The site on this target, a STAS domain-containing protein from Geodermatophilus, mixes aliphatic side chains and a tryptophan with several arginines and a few acidic residues. An antibody Fv binding there has to cover nonpolar surface while accommodating the charges around it. All structures and binding outcomes below came from computation, and none was measured.

Target sequence: MLHTHDRALVATLDRSAGTIRVSGHLTSLGADLVRGTADQLRSDGHLRVTLDVRGVRAADDEGWAVLRELHRDFRRDGGELLIRG

Starting Fv: VH: QVQLVQSGAEVKKPGSSVKVSCKASGGTSVAEIIGWVRQAPGQGLEWVGSVIINLEIANYARKFQGRVTITADKSSNIAYMELTSLRFEDTAVYYCARVANYDSDSGDPDSDYGLDVWGQGTTVTVSS VL: QSALTQPPSASGSPGQSVTISCTGTYNDVSNYGGVSWYQQHAGKVPKLMIFEDSKRPSGVPDRFSGSKSGNTASLTVSGLQAEDEADYYCSSHNIYDDTYVFGGGTKLTVL

Co-folded model of the target and the binder:
């Protein structure tokens, strides 16, 4: 059994720049927050959204998988999710 | 301290392919980016592409699209660069390098960093 | 994208200052995330000397300095020493497609 400490992902949004900066623990729950935020920026007209993950201290496989899926979704829809590590 | 150790030299025939590995150790970044830069004999540095290891998301320079595949194995922290349909002009030293995230200010996310840690290089010789 | 243009060579005597130029488009030099500079001794791997136009990584002597004006970035090596003899490359990060471009390189000779 893996023994982990769940912590909330904190996201800071810059609507004018289309940038999401995240810190903390990237779980599937936290990654769903990122997805919702990125989708909102796309709806607001940002074809390119920047996701800054430099503040992520830990992540699980499901969290990463959500971000990979979101990256594919942006490209499929004619935009881009620029992920900065 | 991050260290990048690359696979050994390769001698290949035209038309074949090569896969170079780059093992990153000592790093603390969860979203580590490894870039690939090549240098032909007597020539300058040329960007090939990059991968974010934990996301396995790669980007490529336009010149190399269609011939290069950059991948990663996040469990072993190894990045790979595979170049296909090799030509004589692909003879070069291929470096991996870490994209630096120098956050010396109060966490400014718009800092643009260079390539601060380099592997030792892998010589690929394309010869008939 | 335009290549970054550097002089192919530069030289100076010990103790003098040498400045190496790196000229590109507005995007390459001014609009992106800044210019980096790399030093490469013969047969060795490149070493990052300057990032974000003028910042030095830990361990790089302050006699290496970077600046820019217009679409030209500059690396200045003051108090020139024999070990500064190397090739020097500028680089820019295209933040819109996440690619890097390098200048053609400058061979610095210490006379």
């Amino acid at each position: 059994m893996l023994h982990t400490h769940d912590r909330a992902l904190v996201a800071t949004l810059d609507r004018s720049a289309g940038t999401i900066r995240v810190s903390g623990h990237l779980t599937s729950l936290g990654a769903d927050l990122v997805r919702g935020t990125a989708d909102q920026l796309r709806s607001d007209g940002h074809l390119r959204v920047t996701l800054d993950v430099r503040g992520v201290r830990a992540a699980d496989d499901e969290g990463w998988a959500v971000l990979r899926e979101l990256h594919r979704d942006f490209r499929r829809d004619g935009g881009e999710l620029l992920i900065r590590g | 301290q991050v260290q990048l150790v690359q696979s050994g030299a390769e001698v290949k025939k035209p038309g074949s392919s090569v896969k170079v590995s780059c093992k990153a150790s000592g790093g603390t970044s969860v979203a580590e980016i490894i870039g690939w830069v090549r240098q032909a004999p007597g020539q300058g540095l040329e960007w090939v592409g990059s991968v974010i290891i934990n996301l396995e998301i790669a980007n490529y320079a336009r010149k190399f699209q269609g011939r290069v595949t950059i991948t990663a194995d996040k469990s072993s922290n190894i990045a790979y660069m595979e170049l296909t349909s090799l030509r004589f002009e692909d003879t070069a030293v291929y470096y991996c390098a870490r994209v630096a995230n120098y956050d010396s200010d109060s966490g400014d996310p718009d800092s643009d960093y260079g390539l601060d840690v380099w592997g030792q290089g892998t010589t690929v010789t394309v010869s008939s | 994208q335009s290549a970054l243009t550097q002089p192919p060579s530069a030289s100076g005597s010990p103790g003098q200052s040498v400045t190496i130029s790196c000229t590109g488009t507005y995007n390459d030099v001014s609009n992106y995330g800044g210019v980096s500079w790399y030093q490469q001794h013969a047969g060795k791997v490149p070493k990052l000397m300057i990032f974000e136009d003028s910042k030095r990584p830990s361990g790089v002597p302050d006699r290496f300095s970077g600046s820019k004006s217009g679409n030209t970035a500059s690396l200045t090596v003051s108090g020139l020493q024999a070990e500064d003899e190397a090739d020097y490359y500028c680089s820019s990060h295209n933040i819109y497609d996440d690619t890097y471009v390098f200048g053609g390189g400058t061979k610095l000779t210490v006379l």

Binder residues are marked HC (heavy chain) or LC (light chain), and unmarked residues belong to the target. Numbering runs sequentially along each chain. Each candidate was made from, and compared with, the incumbent, meaning the best design up to that point.

## Candidate 1

HC p.Leu55Tyr + LC p.Tyr96Leu changed a CDR-H2 leucine lying against Trp64, Leu67 and Ile83, and a CDR-L3 tyrosine with a backbone hydrogen bond to Arg48. Predicted affinity went down. The complex could not be modelled reliably. Tyrosine may have crowded the leucine's site, but neither mutation was tested alone.

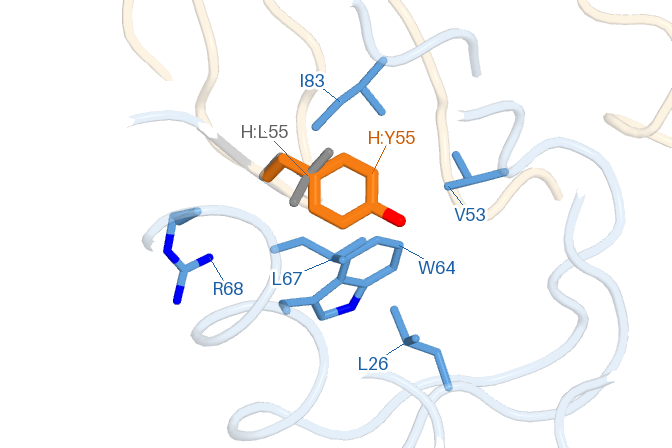
HC p.Leu55Tyr is overlaid on the earlier pose near Trp64, Leu67 and Ile83, with the old side chain gray, the new one orange and target residues blue. Each close-up shows one of several predicted models, with close polar atoms joined by dashes; the text follows the consensus of the predictions, so the two can differ.

## Candidate 2

LC p.Tyr96His alone replaced the tyrosine bonded to Arg48. It left the Fv an about equally good binder in the prediction, and the incumbent stayed. Histidine kept the backbone hydrogen bond, suggesting that the tyrosine side chain was not essential to it.

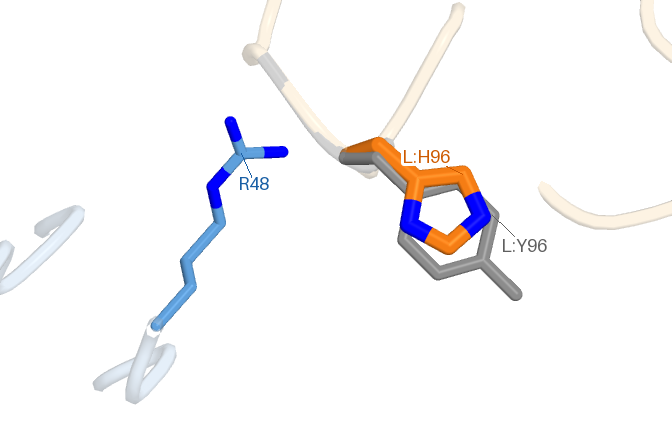
LC p.Tyr96His is shown beside Arg48, with the old binder overlaid on the new pose.

## Candidate 3

LC p.Asp98Asn neutralized a CDR-L3 aspartate resting on Leu82. The mutation left modelled affinity roughly as it was and was not kept. Asparagine only grazed Leu82, so neither the charge nor that contact seemed to matter much here.

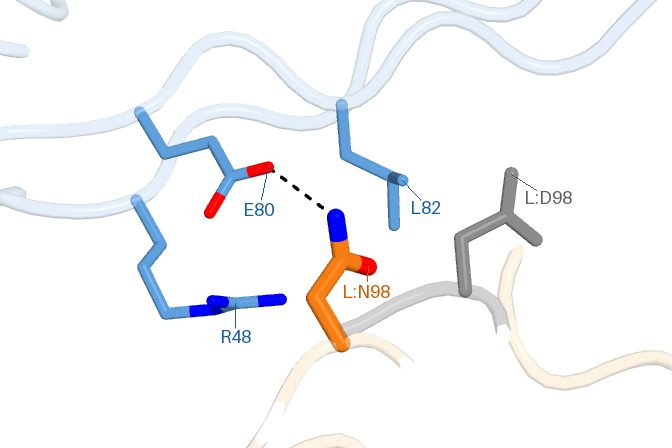
LC p.Asp98Asn is shown with Arg48, Glu80 and Leu82.

## Candidate 4

HC p.Ala31Ser + HC p.Pro109Lys altered a CDR-H1 alanine that just reached Val53, Trp64 and Gly85, and a CDR-H3 proline that lay on Arg21 and made backbone hydrogen bonds to Arg54 and Arg84. Predicted affinity fell. No dependable binding geometry emerged. A lysine among arginines or a hydroxyl beside nonpolar residues could each have been responsible.

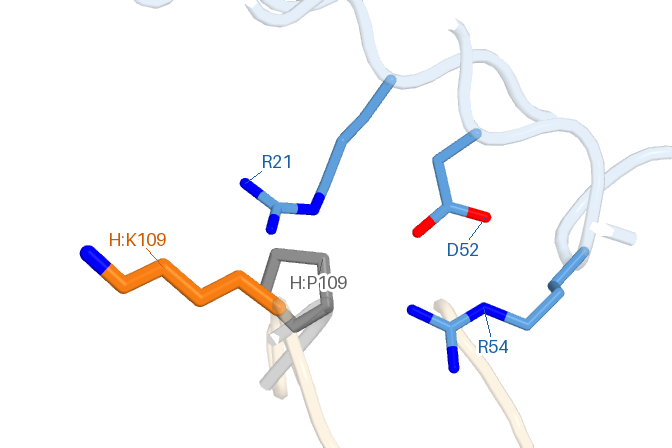
HC p.Pro109Lys is shown with Arg21, Asp52 and Arg54.

## Candidate 5

HC p.Ala31Ile enlarged the alanine that skimmed Val53, Trp64 and Gly85. It made the Fv a far stronger predicted binder, and this became the incumbent. Isoleucine packed against Val53, Val56 and Trp64, probably filling hydrophobic space that a methyl group had left open.

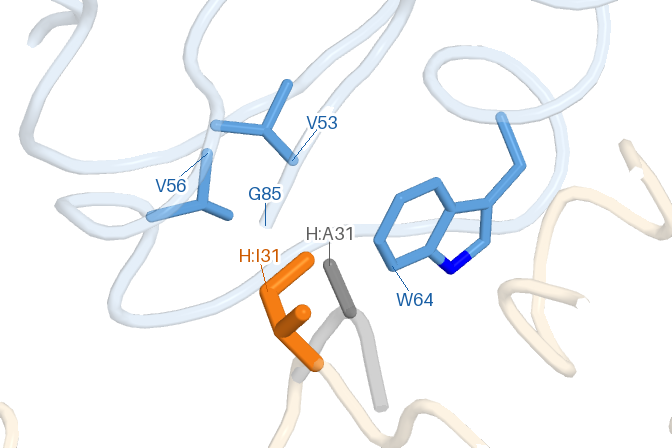
HC p.Ala31Ile is shown among Val53, Val56, Trp64 and Gly85.

## Candidate 6

HC p.Asn54Tyr + HC p.Leu55Asp replaced adjacent CDR-H2 residues. Both touched Trp64 and bonded to Arg68 through the backbone, and the leucine also met Leu67 and Ile83. The pair sharply weakened computed affinity. The binding mode became uncertain. Burying a carboxylate on nonpolar surface would be costly, although the tyrosine may have contributed.

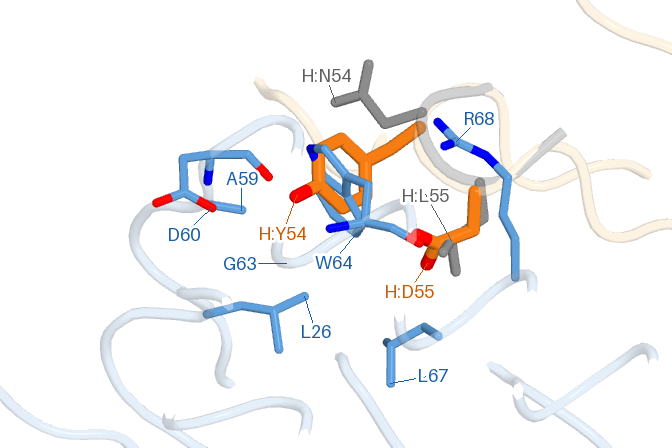
HC p.Asn54Tyr + HC p.Leu55Asp is overlaid on the earlier pose near Trp64, Leu67 and Arg68.

## Candidate 7

HC p.Val30Thr put a hydroxyl on a CDR-H1 residue packed against Arg57, Ala58 and Trp64. Predicted affinity dropped. Threonine kept those contacts and added a hydrogen bond to the Arg57 backbone, but HC Ile31 lost Val56. The new bond apparently did not repay the cost of desolvating a hydroxyl and loosening nearby packing.

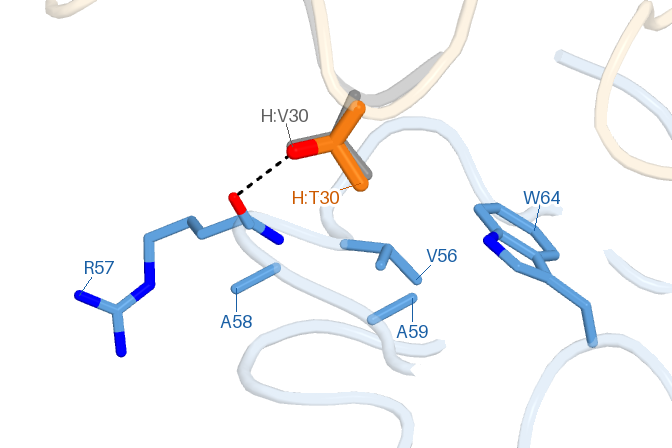
HC p.Val30Thr is shown with Arg57, Ala58 and Trp64.

## Candidate 8

HC p.Ile31Ala + HC p.Ser104Tyr removed the isoleucine on Val53, Val56 and Trp64, and enlarged a CDR-H3 serine that brushed Arg57. The result was a much weaker predicted binder. Tyrosine settled on Arg54 and LC Asp98 gained Leu82, but alanine made only glancing contact and HC Leu55 lost Leu67. Given candidate 5, losing the isoleucine was the likely main cause.

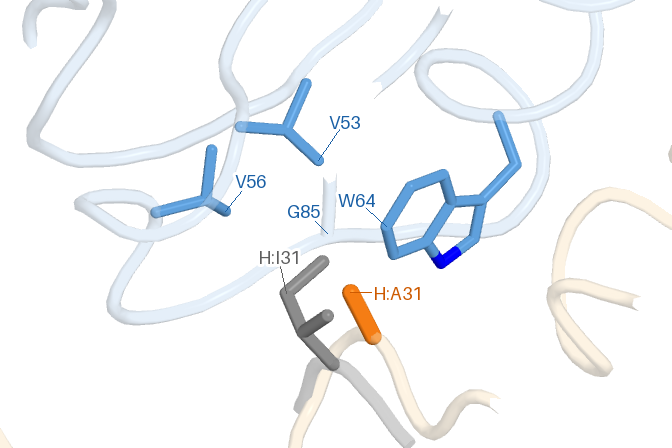
HC p.Ile31Ala is shown with Val53, Val56, Trp64 and Gly85.

## Candidate 9

HC p.Pro109Leu replaced the proline that lay on Arg21 and bonded through its backbone to Arg54. Modelled affinity was essentially unchanged, and proline was retained. Leucine kept the hydrogen bond without packing on Arg21, which suggested that this packing was dispensable.

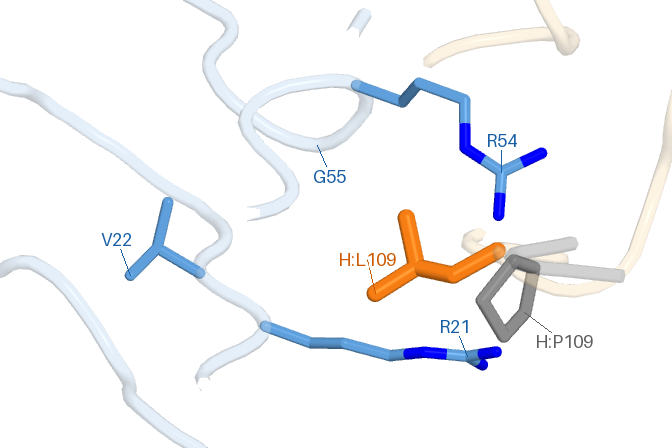
HC p.Pro109Leu is shown with Arg21 and Arg54.

## Candidate 10

LC p.Asp97Pro changed a CDR-L3 residue in light contact with Arg48 and Leu82. Predicted affinity declined. Proline made no lasting contact, although LC Tyr96 now packed on Arg48. It may have constrained the loop poorly or removed helpful negative charge near that arginine.

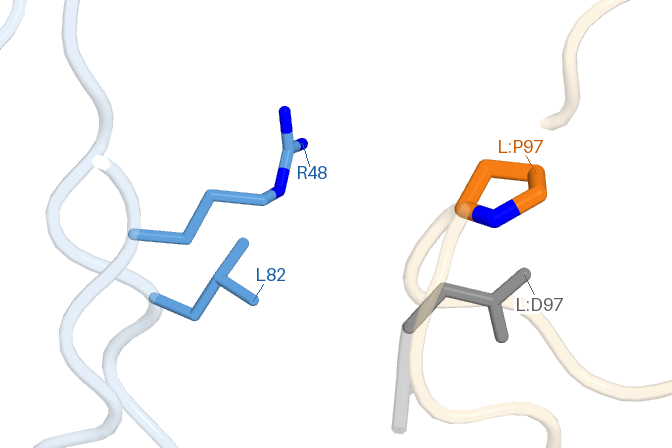
LC p.Asp97Pro is shown with Arg48 and Leu82.

## Candidate 11

HC p.Leu55Phe + HC p.Gly107Asn replaced the leucine on Trp64, Leu67 and Ile83, along with a CDR-H3 glycine that had no persistent contact. This left a far weaker binder in the model. The Fv could not be placed with confidence. As with tyrosine, a ring may not have fitted at HC 55, but the loop may also have needed glycine's flexibility.

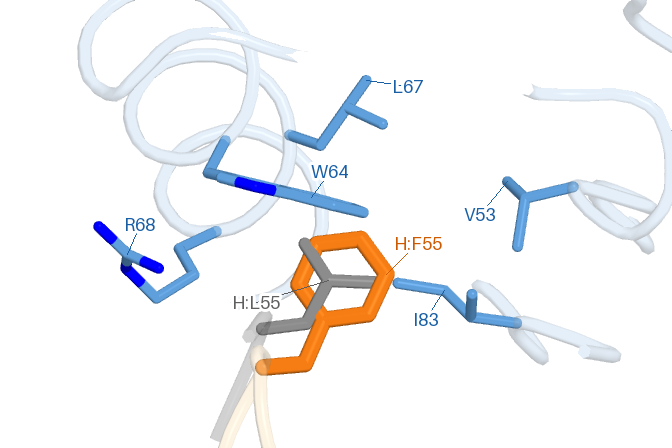
HC p.Leu55Phe is shown with Trp64, Leu67 and Ile83.

## Candidate 12

HC p.Ile33Thr shortened a CDR-H1 side chain pressed against Gly85. It improved predicted affinity and was carried forward. Threonine hardly touched Gly85, while HC Ile31 and HC Ile52 now packed on it. The smaller, polar side chain plausibly let its neighbors close in on the end of the target chain.

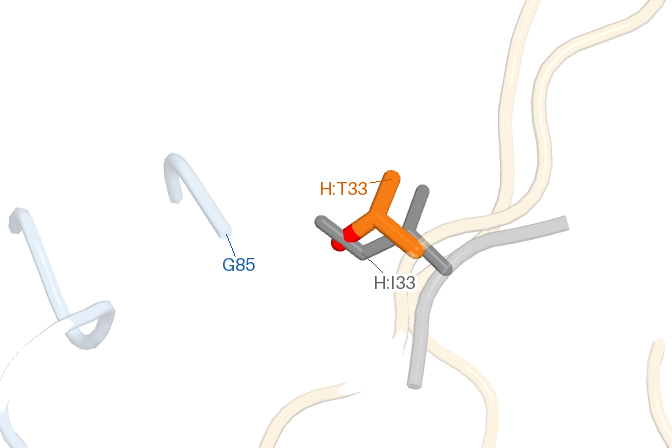
HC p.Ile33Thr is shown beside Gly85.

## Candidate 13

HC p.Tyr102Lys + LC p.Ile95Asp replaced a CDR-H3 tyrosine on Arg54 and a CDR-L3 isoleucine on Arg84. Predicted affinity went up, giving a new incumbent. Lysine had no stable contact, whereas aspartate formed a salt bridge and a backbone hydrogen bond with Arg84. HC Asp105 also gained Arg57, and LC Tyr96 packed on Arg48. Charge pairing was a plausible explanation, though the mutations were not separated.

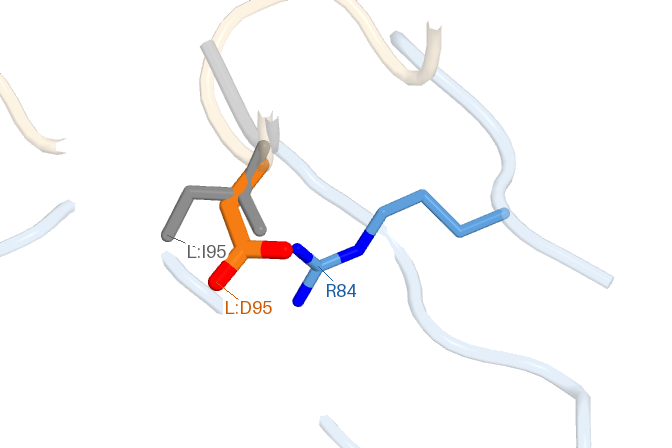
LC p.Ile95Asp is shown beside Arg84.

## Candidate 14

HC p.Thr33Leu enlarged the threonine that grazed Gly85. It left the Fv a weaker predicted binder. Leucine packed on Gly85, but contacts of HC Asp105 with Arg57, LC Tyr96 with Arg48 and LC Asp98 with Leu82 were lost. Like the original isoleucine, it may have been too bulky for the Fv to seat well.

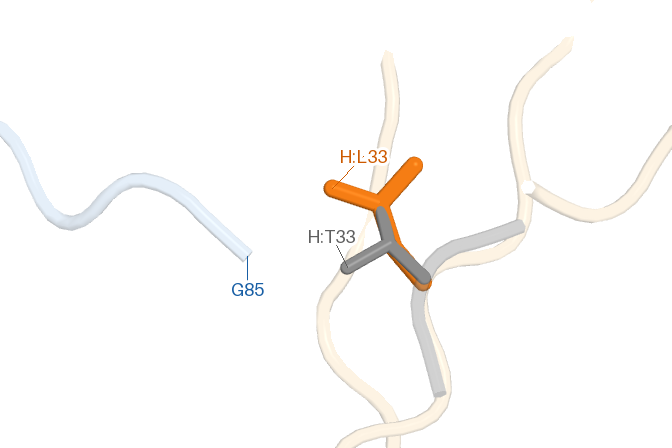
HC p.Thr33Leu is shown beside Gly85.

## Candidate 15

HC p.Ile52Met changed a CDR-H2 residue lying on Ile83 and Gly85. It weakened computed affinity greatly. Methionine kept both partners, but HC Ile31 lost Val53 and HC Asp105 lost Arg57. The longer, flexible chain may have disturbed neighboring packing, though the contacts did not fully explain so large a drop.

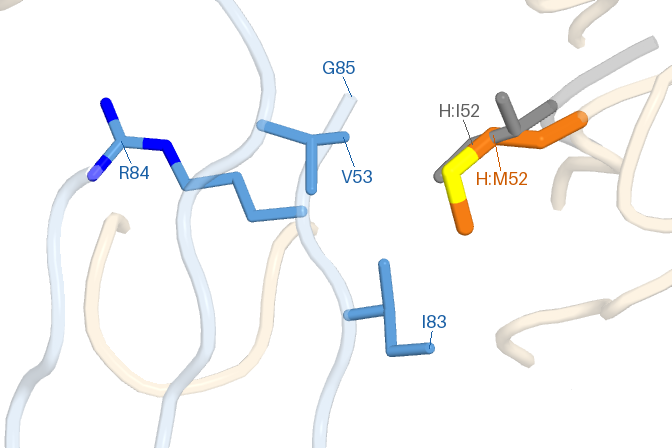
HC p.Ile52Met is shown with Val53, Ile83 and Gly85.

## Candidate 16

HC p.Ser104Glu + LC p.Asp95Gln replaced a serine just touching Gly55 and the aspartate paired with Arg84. Predicted affinity decreased. Glutamate only brushed Arg57, and glutamine hydrogen-bonded to Arg84 without a salt bridge. Neighboring residues lost packing on Arg48, Arg57 and Arg84. This fitted a preference for negative charge at LC 95 without isolating it.

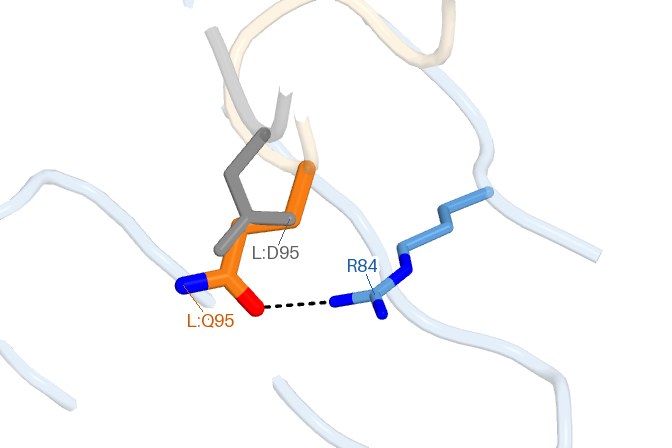
LC p.Asp95Gln is shown beside Arg84.

## Candidate 17

HC p.Asn54Arg + LC p.Asp98Asn changed the asparagine that touched Trp64 and bonded to Arg68, and the aspartate against Leu82 and Arg84. The pair produced a stronger predicted binder and was kept. HC Arg54 stayed on Trp64 and formed a salt bridge with Asp61, despite lying near Arg68. LC Asn98 stayed on Arg84 and hydrogen-bonded to the Ile83 backbone, while HC Asn59 lost its bond there and HC Asp105 left Arg57. The LC mutation had been neutral in candidate 3, but the background had since changed, so either or both could have helped.

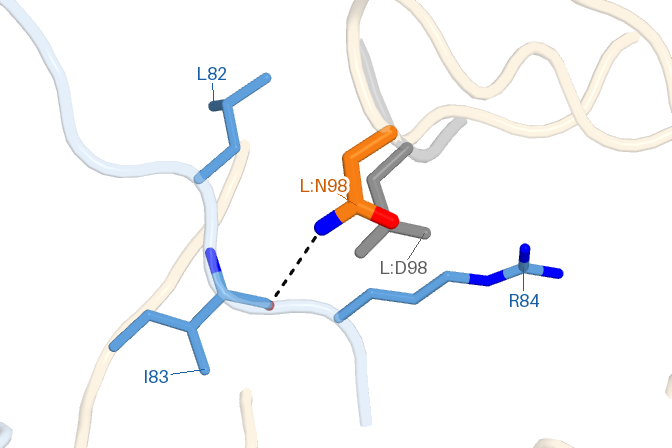
LC p.Asp98Asn is shown with Leu82, Ile83 and Arg84.

## Final design

Candidate 17 was the best overall, with a confidently modelled interface and far better predicted binding than the start. It carried HC p.Ala31Ile + p.Ile33Thr + p.Asn54Arg + p.Tyr102Lys and LC p.Ile95Asp + p.Asp98Asn.

Final Fv: VH: QVQLVQSGAEVKKPGSSVKVSCKASGGTSVIETIGWVRQAPGQGLEWVGSVIIRLEIANYARKFQGRVTITADKSSNIAYMELTSLRFEDTAVYYCARVANKDSDSGDPDSDYGLDVWGQGTTVTVSS VL: QSALTQPPSASGSPGQSVTISCTGTYNDVSNYGGVSWYQQHAGKVPKLMIFEDSKRPSGVPDRFSGSKSGNTASLTVSGLQAEDEADYYCSSHNDYDNTYVFGGGTKLTVL

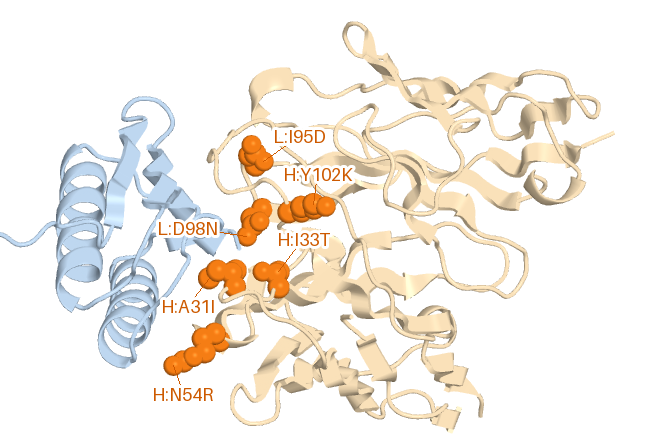
The final complex is shown with the target pale blue, the binder pale orange and the mutated side chains as orange spheres.

## What the predictions favored

The predictions favored branched aliphatic side chains on the surface formed by Val53, Val56, Trp64, Leu67 and Ile83. Isoleucine at HC 31 gave the clearest gain, supported by HC Val30, Ile52 and Leu55. At HC 33 they preferred a small polar threonine, which in the final model hydrogen-bonded to the Gly85 backbone.

Around that core, the favored designs had complementary polar groups: aspartate at LC 95 for Arg84, arginine at HC 54 for Asp61, and asparagine at LC 98 for the Ile83 backbone. Each was adopted alongside another mutation. LC 96 tolerated histidine and HC 109 leucine, with their backbone hydrogen bonds intact.

The predictions argued against threonine at HC 30, alanine at HC 31, bulk at HC 33, methionine at HC 52 and proline at LC 97. Aromatic or acidic residues at HC 55 also looked unfavorable, though they were only tried in pairs.